# Varying an antibody Fv against a bacterial DUF3892 protein

The surface this Fv covers on its target, a bacterial DUF3892 domain-containing protein, spans several strands, one side of a helix and neighbouring loops. It combines aromatic and aliphatic side chains with polar and charged ones.

Target sequence: MSEHQVLCINKSNRQSAHERITHIGGKNPDGASWKLTQQDAISGIESGKWKFYVNAGGHSVWVIVAVSASGNKYLKTQNDGEQPNNLLSLPECA

Starting Fv: VH: QVELVQSGAEVKKPGESLKISCKGSGYTRTDYSDGWVRQAPGKGLEWMGEIFPNLDKPEYSPSFQGQVTISADKSISTAYLQWSSLKASDTAMYYCARRVFPAMDKYYWGQGTLVTVSS VL: DIALTQPASVSGSPGQSITISCTGTSSDVGNADYFSWYQQHPGKAPKLMIYEDSKRPSGVSNRFSGSKSGNTASLTISGLQAEDEADYYCSSRSGSDSPMVFGGGTKLTVL

The predicted pose of the binder on its target:
Amino acid sequence: MSEHQVLCINKSNRQSAHERITHIGGKNPDGASWKLTQQDAISGIESGKWKFYVNAGGHSVWVIVAVSASGNKYLKTQNDGEQPNNLLSLPECA
Amino acid sequence: QVELVQSGAEVKKPGESLKISCKGSGYTRTDYSDGWVRQAPGKGLEWMGEIFPNLDKPEYSPSFQGQVTISADKSISTAYLQWSSLKASDTAMYYCARRVFPAMDKYYWGQGTLVTVSS
Amino acid sequence: DIALTQPASVSGSPGQSITISCTGTSSDVGNADYFSWYQQHPGKAPKLMIYEDSKRPSGVSNRFSGSKSGNTASLTISGLQAEDEADYYCSSRSGSDSPMVFGGGTKLTVL
């Protein structure tokens, strides 16, 4: 199973924090940039195809799939509360 | 750097079985997927299906579901396409194509395997 | 059963720019997350020219460019050369687990 570091996100203008993330992105070991929609990343995690992590405060934390009160799936890190704050603090993907 | 090498051309009769292969190199992880594309003589490209070896779960385009079997052996970076009973209409060039994480439409292609099915 | 429509043929003279169109539904073109273009010379495997609407793989000339407007995607070839004579296919995937769909192909002739 390959593990991929998330280095950046893209956001929408939605007010709900769990709906705001549209993409996650990073770099492969060869230096090539990658970017996935949140939906594709969720699908990859749930199917077992991929695993993602974020470095936060000098530690690696897993990206997981969560379900909002309205039943919509979204990404957050394991050490986040309800909102995906570690992901939202990442810079925008180019 | 990703390279795909397919097995050699095949000449078969209707009703015979066949398994062709596609071996990859240049990507050391196993989180790739391998697709198969048919091109009948003088015709366009048709997507047949795809397999993600880590899940060992093939997915097929609707017109190819039940017509072929897609499989993989990730320990040797190889995908397979097989028929249990060939038809003359299976005569075509067959390409494999590999995408590596996280690509969804950036495929590297094999050289093709010509399959000829005739009485 | 081809959802992506391309002209059967286009032609141009050396040095000119030409555009190959590919038209479909919003799900196959306008809102498709993944759209690509392939070049195929006779007897050869398809070569990826454009992926993700407008990105070029390493080794593909910047004479080739891709764009989308509404439900029409376009491949533009500038500074047309004799070796550009080939068949060209558009292709799309609406999401990561959707099948790829190919257009019917366009034969480019360089006169």
């Amino acid at each position: 199973m390959s593990e991929h570091q998330v280095l950046c996100i893209n956001k929408s203008n939605r007010q709900s924090a769990h709906e705001r993330i549209t993409h996650i992105g990073g770099k492969n070991p060869d230096g090539a940039s990658w970017k996935l929609t949140q939906q594709d990343a969720i699908s990859g995690i749930e199917s077992g195809k991929w695993k993602f992590y974020v470095n936060a405060g000098g530690h690696s934390v897993w990206v997981i799939v969560a379900v909002s009160a309205s039943g919509n799936k979204y990404l957050k890190t394991q050490n986040d509360g309800e909102q995906p704050n570690n992901l939202l603090s990442l810079p925008e993907c180019a | 750097q990703v390279e795909l090498v397919q097995s050699g051309a095949e000449v078969k009769k209707p009703g015979e079985s066949l398994k062709i292969s596609c071996k990859g190199s240049g990507y050391t992880r196993t989180d790739y997927s391998d697709g198969w594309v048919r091109q009948a003589p003088g015709k366009g490209l048709e997507w047949m299906g795809e397999i993600f070896p880590n899940l060992d779960k093939p997915e097929y385009s609707p017109s190819f579901q039940g017509q072929v079997t897609i499989s993989a052996d990730k320990s040797i970076s190889t995908a397979y396409l097989q028929w249990s009973s060939l038809k003359a209409s299976d005569t075509a060039m067959y390409y494999c194509a590999r995408r590596v994480f996280p690509a969804m439409d950036k495929y590297y292609w094999g050289q093709g395997t010509l399959v000829t099915v005739s009485s | 059963d081809i959802a992506l429509t391309q002209p059967a043929s286009v032609s141009g003279s050396p040095g000119q720019s030409i555009t190959i169109s590919c038209t479909g539904t919003s799900s196959d073109v306008g809102n498709a997350d993944y759209f690509s273009w392939y070049q195929q010379h006779p007897g050869k495997a398809p070569k990826l020219m454009i992926y993700e609407d407008s990105k070029r793989p390493s080794g593909v000339s910047n004479r080739f460019s891709g764009s989308k407007s509404g439900n029409t995607a376009s491949l533009t070839i500038s500074g047309l050369q004799a070796e550009d004579e080939a068949d060209y296919y558009c292709s799309s995937r609406s999401g990561s687990d959707s099948p790829m769909v190919f257009g019917g192909g366009t034969k480019l002739t360089v006169l």

All structures and binding outcomes here are model predictions, with nothing measured at the bench. Numbering runs sequentially along each chain, and binder residues are marked VH or VL. Each variant is built on the template, meaning the best design so far.

## 1. VH Asp31Leu/Phe101Val and VL Asp97Trp

VH Asp31 hydrogen-bonds to target Ser2 and His4, while VH Phe101 nestles among target His4, Trp34, Leu36, Trp50 and Phe52. VL Asp97 bonds to target Ser43 and Lys49.

The variant's predicted affinity decreases, and its pose is uncertain. Shrinking the phenylalanine probably costs hydrophobic contact, though all three changes may contribute.

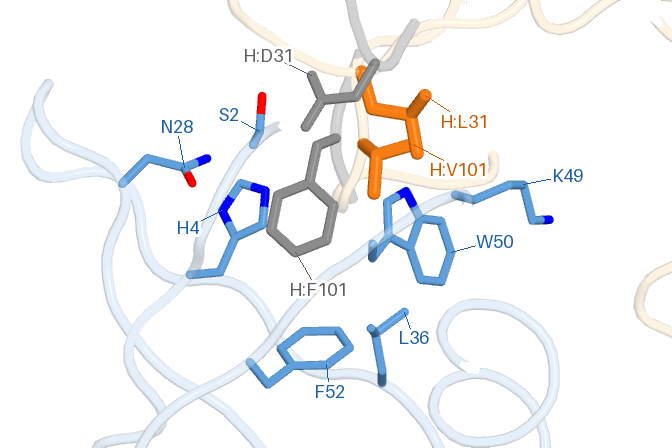
VH Phe101Val/Asp31Leu on the template's pose, with old side chains gray, new ones orange and target residues, including Ser2, His4 and Trp50, blue. Throughout, dashed lines are the polar contacts of just the one model drawn; the text goes by what most predictions agree on, which may be fewer bonds.

## 2. VH Leu55Asp

VH Leu55 rests against target Gly48 and Lys49. Versus the template, Leu55Asp is predicted to bind far worse, with no reliable placement. Despite the nearby lysine, this spot seems to prefer nonpolar contact to an opposite charge.

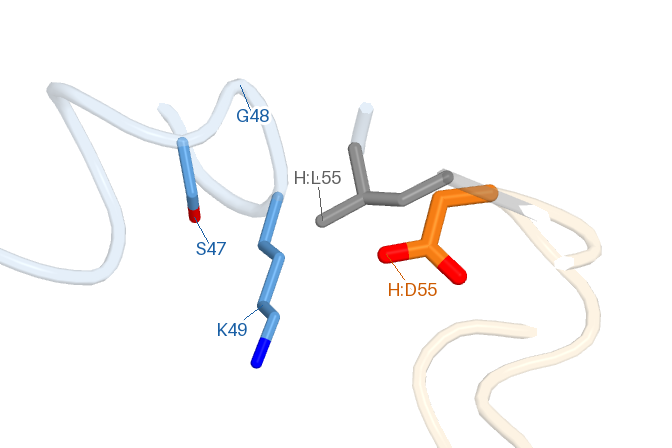
VH Leu55Asp with target Ser47, Gly48 and Lys49.

## 3. VH Leu55Phe and VL Asp33Ile

The same leucine becomes aromatic, and VL Asp33 gives up a negative charge near target Asp40. The pair is expected to weaken binding greatly. No dependable pose emerges. The ring may fit poorly against target Gly48, but its effect is not isolated.

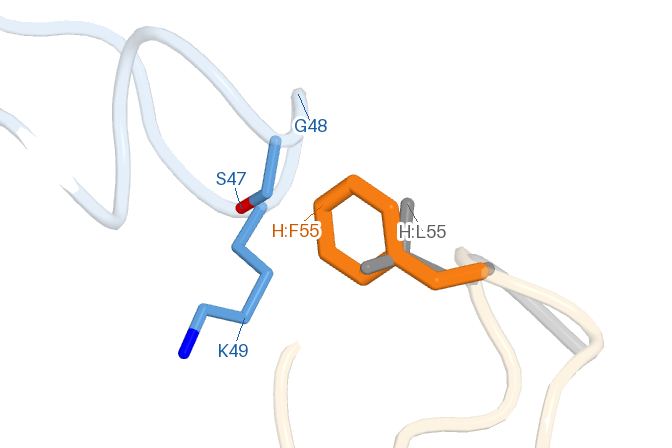
VH Leu55Phe on the template's pose, with target Ser47, Gly48 and Lys49.

## 4. VH Phe52Gly/Pro102Tyr

VH Phe52 lies against target Lys49, and VH Pro102 against target Trp34 and Leu36. With both changes, the Fv is predicted to bind much less strongly and cannot be placed reliably. Glycine removes a packing surface, while tyrosine may crowd the proline's niche.

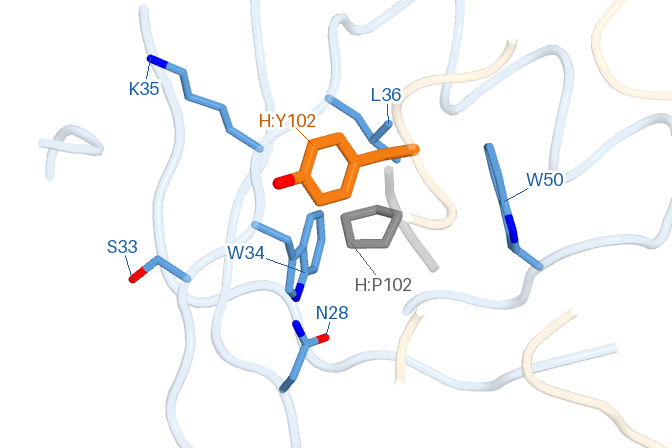
VH Pro102Tyr with target residues including Trp34, Leu36 and Trp50.

## 5. VH Arg29Asp/Leu55Phe and VL Ser96Ile

VH Arg29 contacts target His4 and Pro29, VH Leu55 meets target Gly48 and Lys49, and VL Ser96 makes a backbone hydrogen bond to target Asp40.

Computed affinity drops sharply, leaving the geometry unresolved. Both variants containing Leu55Phe fare badly, which casts suspicion on it without proving it responsible.

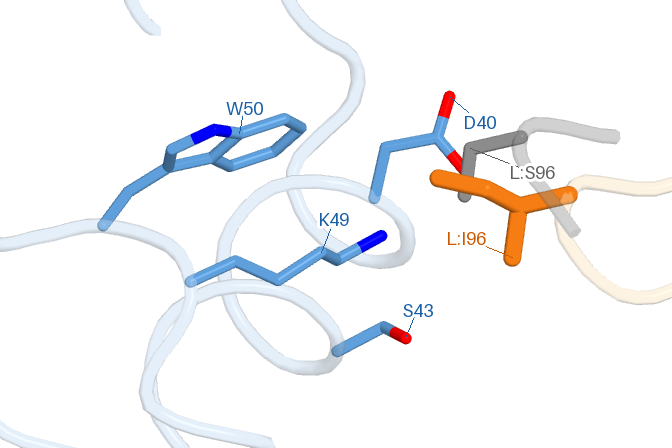
VL Ser96Ile on the template's pose, with target Asp40, Ser43, Lys49 and Trp50.

## 6. VL Tyr34Trp/Asp97Ile

VL Tyr34 hydrogen-bonds to target Asp40, while VL Asp97 hydrogen-bonds to target Ser43 and forms a salt bridge with Lys49. In the model, this variant binds worse than the template. Its contacts are uncertain, but losing both the hydroxyl and the carboxylate plausibly leaves polar partners unsatisfied.

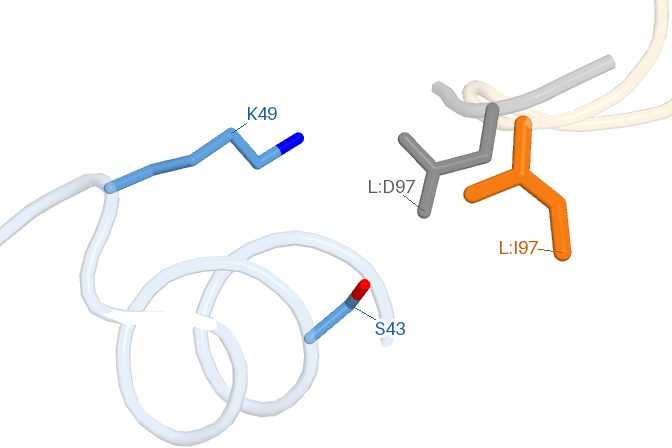
VL Asp97Ile on the template's pose, with target Ser43 and Lys49.

## 7. VH Lys106Arg and VL Ala32Arg

Neither original residue touches the target consistently. The changes are expected to improve binding, and this variant becomes the template.

VL Arg32 forms a salt bridge with target Asp40 and a hydrogen bond to Gln39. VH Arg106 has no stable partner, and VH Asp31 loses its bond to target Ser2. The new charge pair is the likelier cause, though neither change is tested alone.

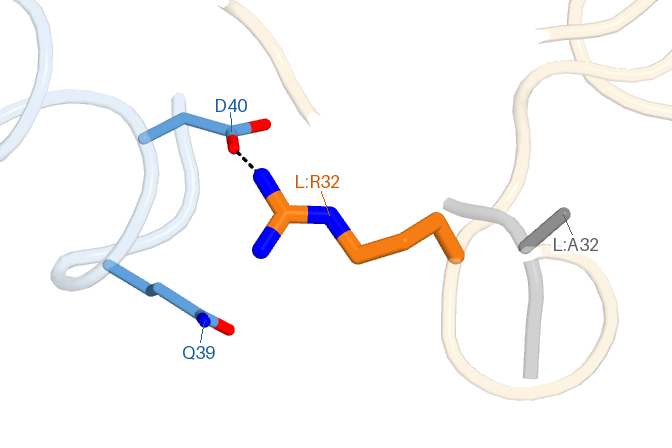
VL Ala32Arg with target Gln39 and Asp40, the previous template overlaid on the new pose.

## 8. VH Phe52Leu/Arg99Trp

VH Phe52 leans on target Lys49, and VH Arg99 holds a positive charge near that same lysine. So changed, the Fv is predicted to bind far less strongly, without a trustworthy pose. Any relief from repulsion is apparently outweighed by the lost phenyl ring or tryptophan's bulk.

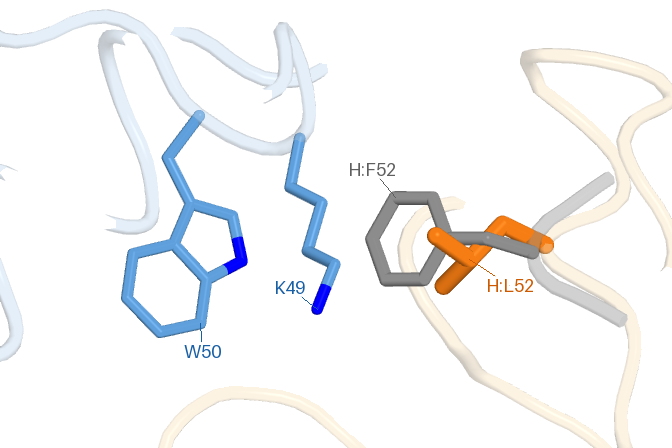
VH Phe52Leu on the template's pose, with target Lys49 and Trp50.

## 9. VH Asp31Thr/Leu55Gln

VH Asp31 touches target Ser2 and hydrogen-bonds to His4, while VH Leu55 contacts target Gly48. Predicted affinity falls steeply, and the binding mode is unclear. This fits a preference for leucine at VH 55, although the threonine may also hurt.

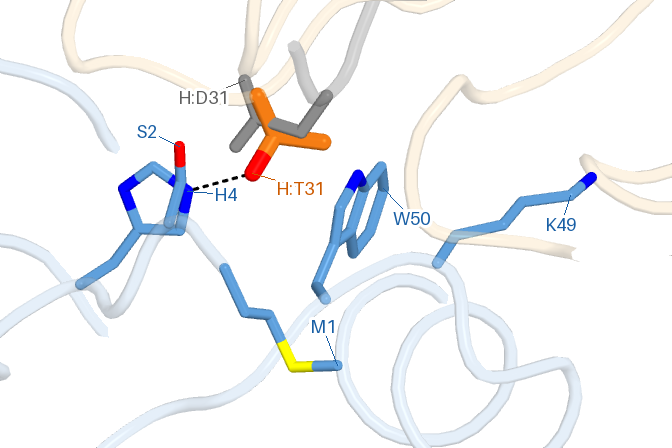
VH Asp31Thr with target residues including Met1, Ser2 and His4.

## 10. VL Asp97Leu

VL Asp97 pairs with the charge of target Lys49. Compared with the template, Asp97Leu is modelled as binding worse. Leucine still touches the lysine, but nonpolar contact seems a poor substitute for the carboxylate. VL Arg32 also loses its hydrogen bond to target Gln39.

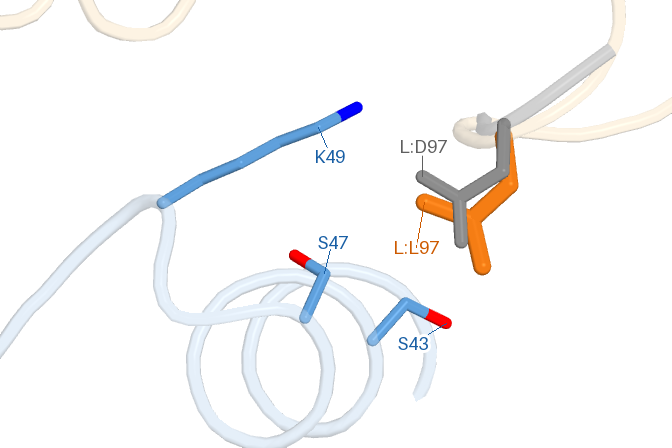
VL Asp97Leu with target Ser43, Ser47 and Lys49.

## 11. VH Arg29Lys/Phe52Tyr and VL Tyr34Arg

VH Arg29 hydrogen-bonds to target Glu3 and His4 and touches Pro29. VH Phe52 meets target Lys49, and VL Tyr34 bonds to target Asp40. The combination is expected to leave binding about as it is, so the template stays.

VH Lys29 keeps only the proline contact, VH Tyr52 retains the lysine contact, and VL Arg34 forms a salt bridge with target Asp40. Elsewhere, VL Asp97 loses its salt bridge. Gains and losses may roughly cancel.

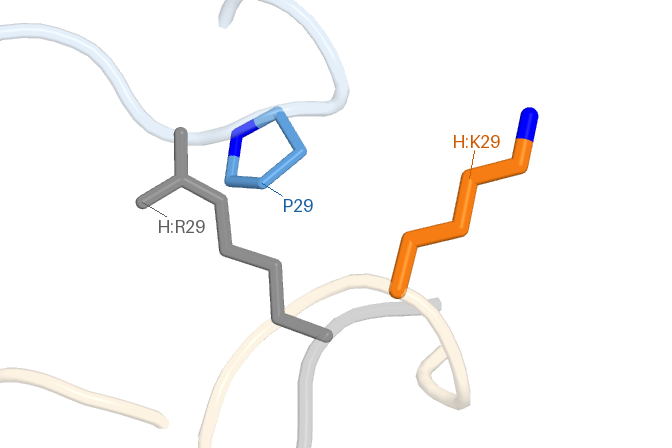
VH Arg29Lys with target Pro29, the template overlaid on the variant's pose.

## 12. VL Glu52Ser

VL Glu52 has no lasting contact with the target. With serine here, the Fv is predicted to bind much more strongly, and the change is carried forward.

Serine makes no steady contact either, but the pose shifts. VH Phe101 leaves target His4 and Trp34 for Lys49 and gains a backbone hydrogen bond to Asn28. VH Pro102 picks up target His4, and VH Arg99 no longer sits close to target Lys49. Removing the charge may allow better seating, though local contacts don't explain how.

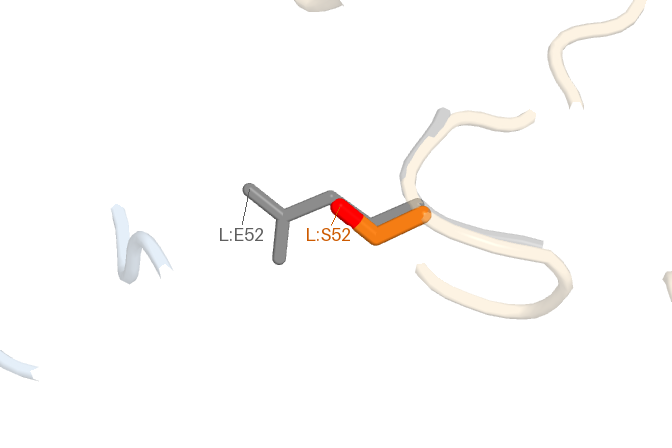
VL Glu52Ser, the previous template overlaid on the new pose, with no target residue near enough to draw.

## 13. VH Phe52Tyr/Arg106Ile and VL Arg32Tyr

VH Phe52 contacts target Lys49. VH Arg106 now forms a salt bridge with target Asp30 and touches target Ala32, while VL Arg32 pairs with target Asp40.

The variant's computed affinity decreases greatly. VH Tyr52 keeps the lysine contact, but the other two positions disengage. Losing two salt bridges at once is the likely cost.

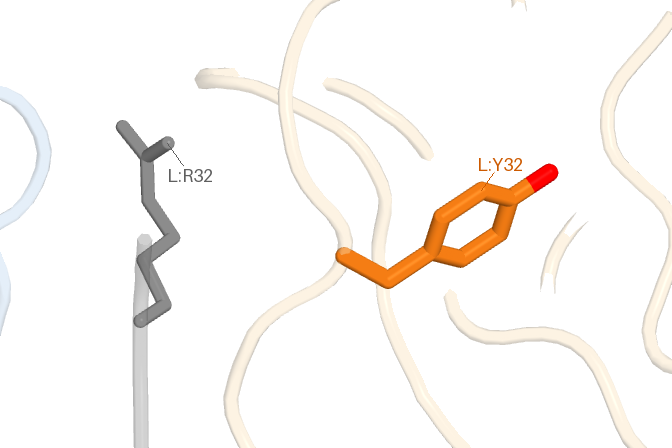
VL Arg32Tyr, the template overlaid on the variant's pose, with no target residue within drawing range.

## 14. VH Phe52Ile and VL Asp97Trp

Both original residues engage target Lys49, and VL Asp97 also bonds to target Ser43. Versus the template, the pair is predicted to bind worse.

Both replacements touch the lysine, and tryptophan reaches target Ser47 while keeping the Ser43 bond. However, the salt bridges from VL 97 and VH Arg106 disappear, and extra packing apparently cannot compensate.

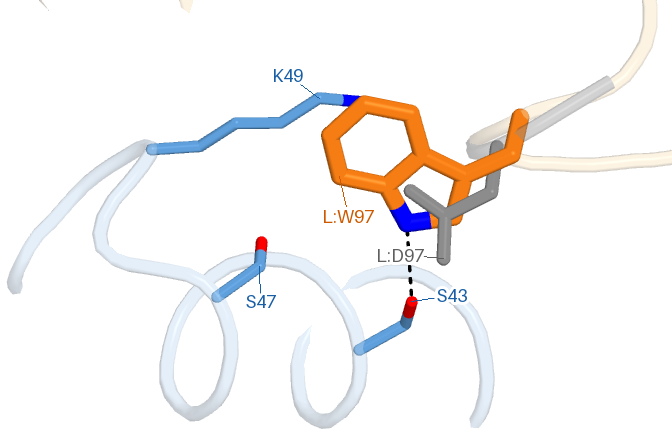
VL Asp97Trp with target Ser43, Ser47 and Lys49.

## 15. VL Ser96Arg/Asp97Trp

VL Ser96 hydrogen-bonds to target Ser43 and, through backbone, to Asp40 and Lys49. VL Asp97 engages target Ser43 and Lys49. Replacing both is expected to weaken binding severely.

Arginine pairs with target Asp40, and tryptophan lies against target Ser43, Lys49 and Trp50. These contacts look attractive, but the polar network they displace is probably worth more.

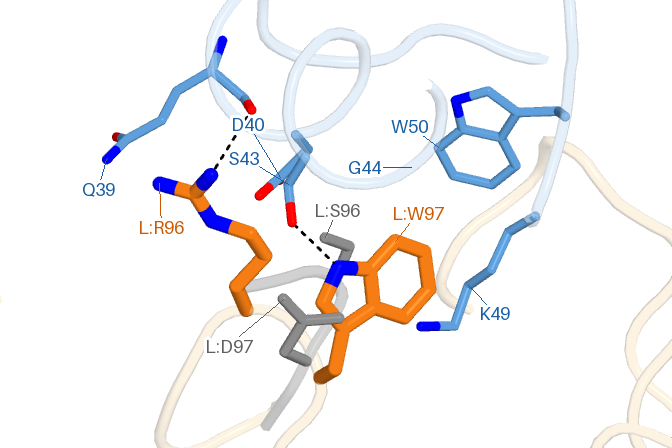
VL Ser96Arg/Asp97Trp with target residues including Asp40, Ser43, Lys49 and Trp50.

## 16. VL Tyr34Phe

VL Tyr34 hydrogen-bonds to target Asp40 and the backbone of Thr37. Without its hydroxyl, the Fv is predicted to bind less strongly. Phenylalanine loses both bonds and only grazes target Lys35, suggesting that the polar tip anchors this ring.

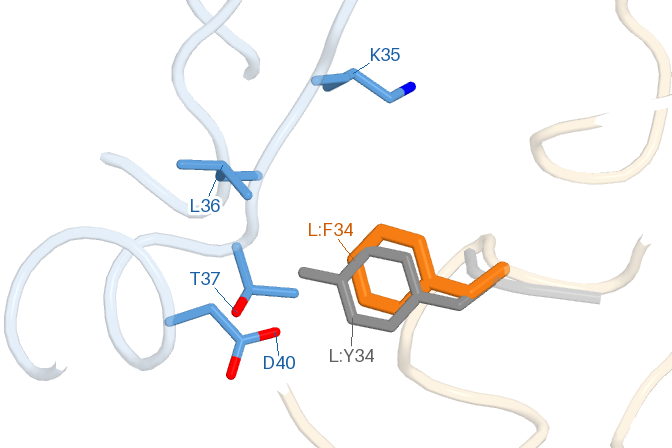
VL Tyr34Phe with target Lys35, Leu36, Thr37 and Asp40.

## 17. VH Phe52Tyr/Val100Pro and VL Ser96Arg

VH Phe52 rests on target Lys49, VH Val100 brushes target Asn28, and VL Ser96 bonds to target Asp40, Ser43 and Lys49. Predicted affinity increases, making this the template.

Both VH positions keep their contacts, and VL Arg96 lies against target Ser43. VH Asp31 trades its bond to target His4 for bonds to Met1 and Ser2, while VH Arg106 and VL Arg32 lose their salt bridges. The contacts don't clearly explain the gain. Proline may stiffen CDR-H3, but no single change can be credited.

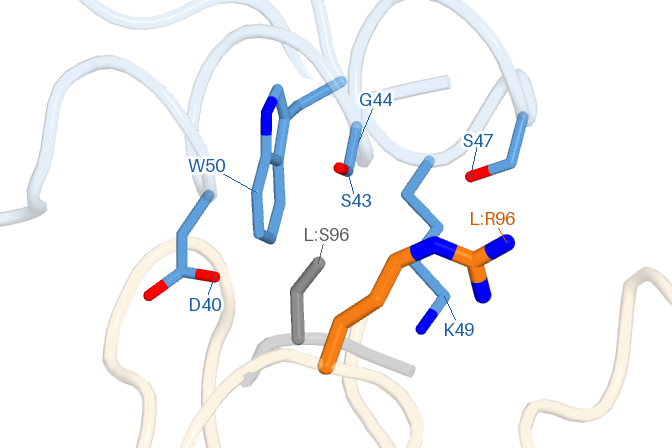
VL Ser96Arg with target residues including Asp40, Ser43 and Lys49.

## 18. VH Asp31Leu/Tyr52Thr

VH Asp31 hydrogen-bonds to the backbone of target Met1 and Ser2, and VH Tyr52 lies against target Lys49. This variant is modelled as binding worse than the template.

Leucine keeps the packing and a backbone bond but cannot form side-chain hydrogen bonds, and threonine scarcely reaches the lysine. Either loss could account for the decline.

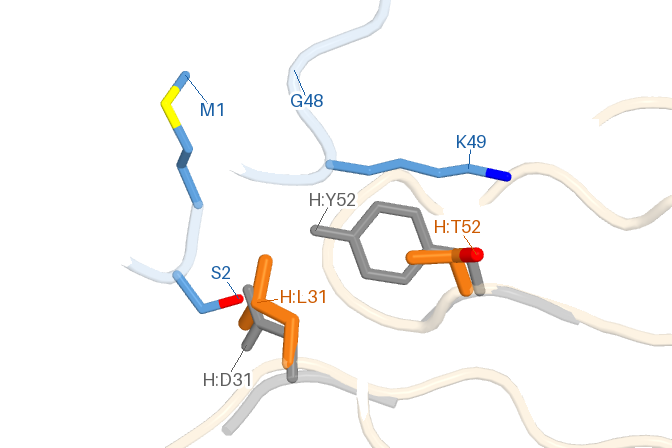
VH Asp31Leu/Tyr52Thr with target Met1, Ser2, Gly48 and Lys49.

## What the predictions favor

The best design is variant 17, predicted to bind far better than the start. It carries VH Phe52Tyr/Val100Pro/Lys106Arg and VL Ala32Arg/Glu52Ser/Ser96Arg.

Final Fv: VH: QVELVQSGAEVKKPGESLKISCKGSGYTRTDYSDGWVRQAPGKGLEWMGEIYPNLDKPEYSPSFQGQVTISADKSISTAYLQWSSLKASDTAMYYCARRPFPAMDRYYWGQGTLVTVSS VL: DIALTQPASVSGSPGQSITISCTGTSSDVGNRDYFSWYQQHPGKAPKLMIYSDSKRPSGVSNRFSGSKSGNTASLTISGLQAEDEADYYCSSRSGRDSPMVFGGGTKLTVL

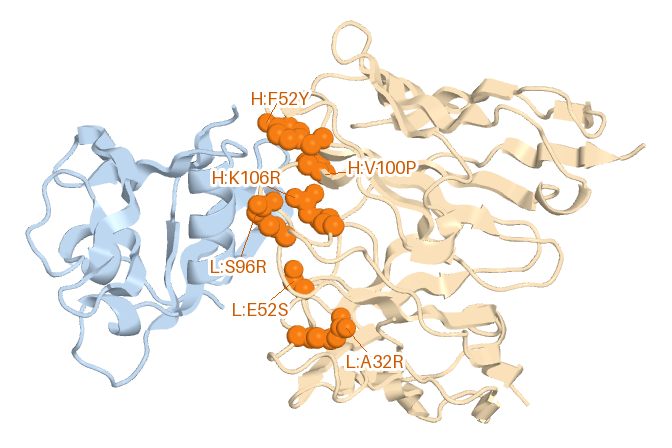
The final complex, with the target pale blue, the binder pale orange and side chains that differ from the start as orange spheres.

The predictions favor a hydrophobic CDR-H3 center, with VH Phe101, Pro102 and Met104 covering the patch around target Trp34, Leu36 and Trp50. Beside it, they favor an aromatic ring at VH 52 against target Lys49, and leucine at VH 55.

Around that center, polar side chains do best: aspartate at VH 31 for the target's N-terminus, aspartate at VL 97, and a hydrogen-bond donor at VL 34 for target Asp40. Arginines at VH 106 and VL 32 help as a pair, although their salt bridges vary between models. Serine in place of glutamate at VL 52 gives the clearest single gain, without steady contact of its own.

The changes to avoid on direct evidence are aspartate at VH 55, leucine at VL 97 and phenylalanine at VL 34. Combined variants also argue, less firmly, against other hydrophobic residues at VL 97, nonaromatic residues at VH 52, shrinking VH Phe101 or enlarging VH Pro102.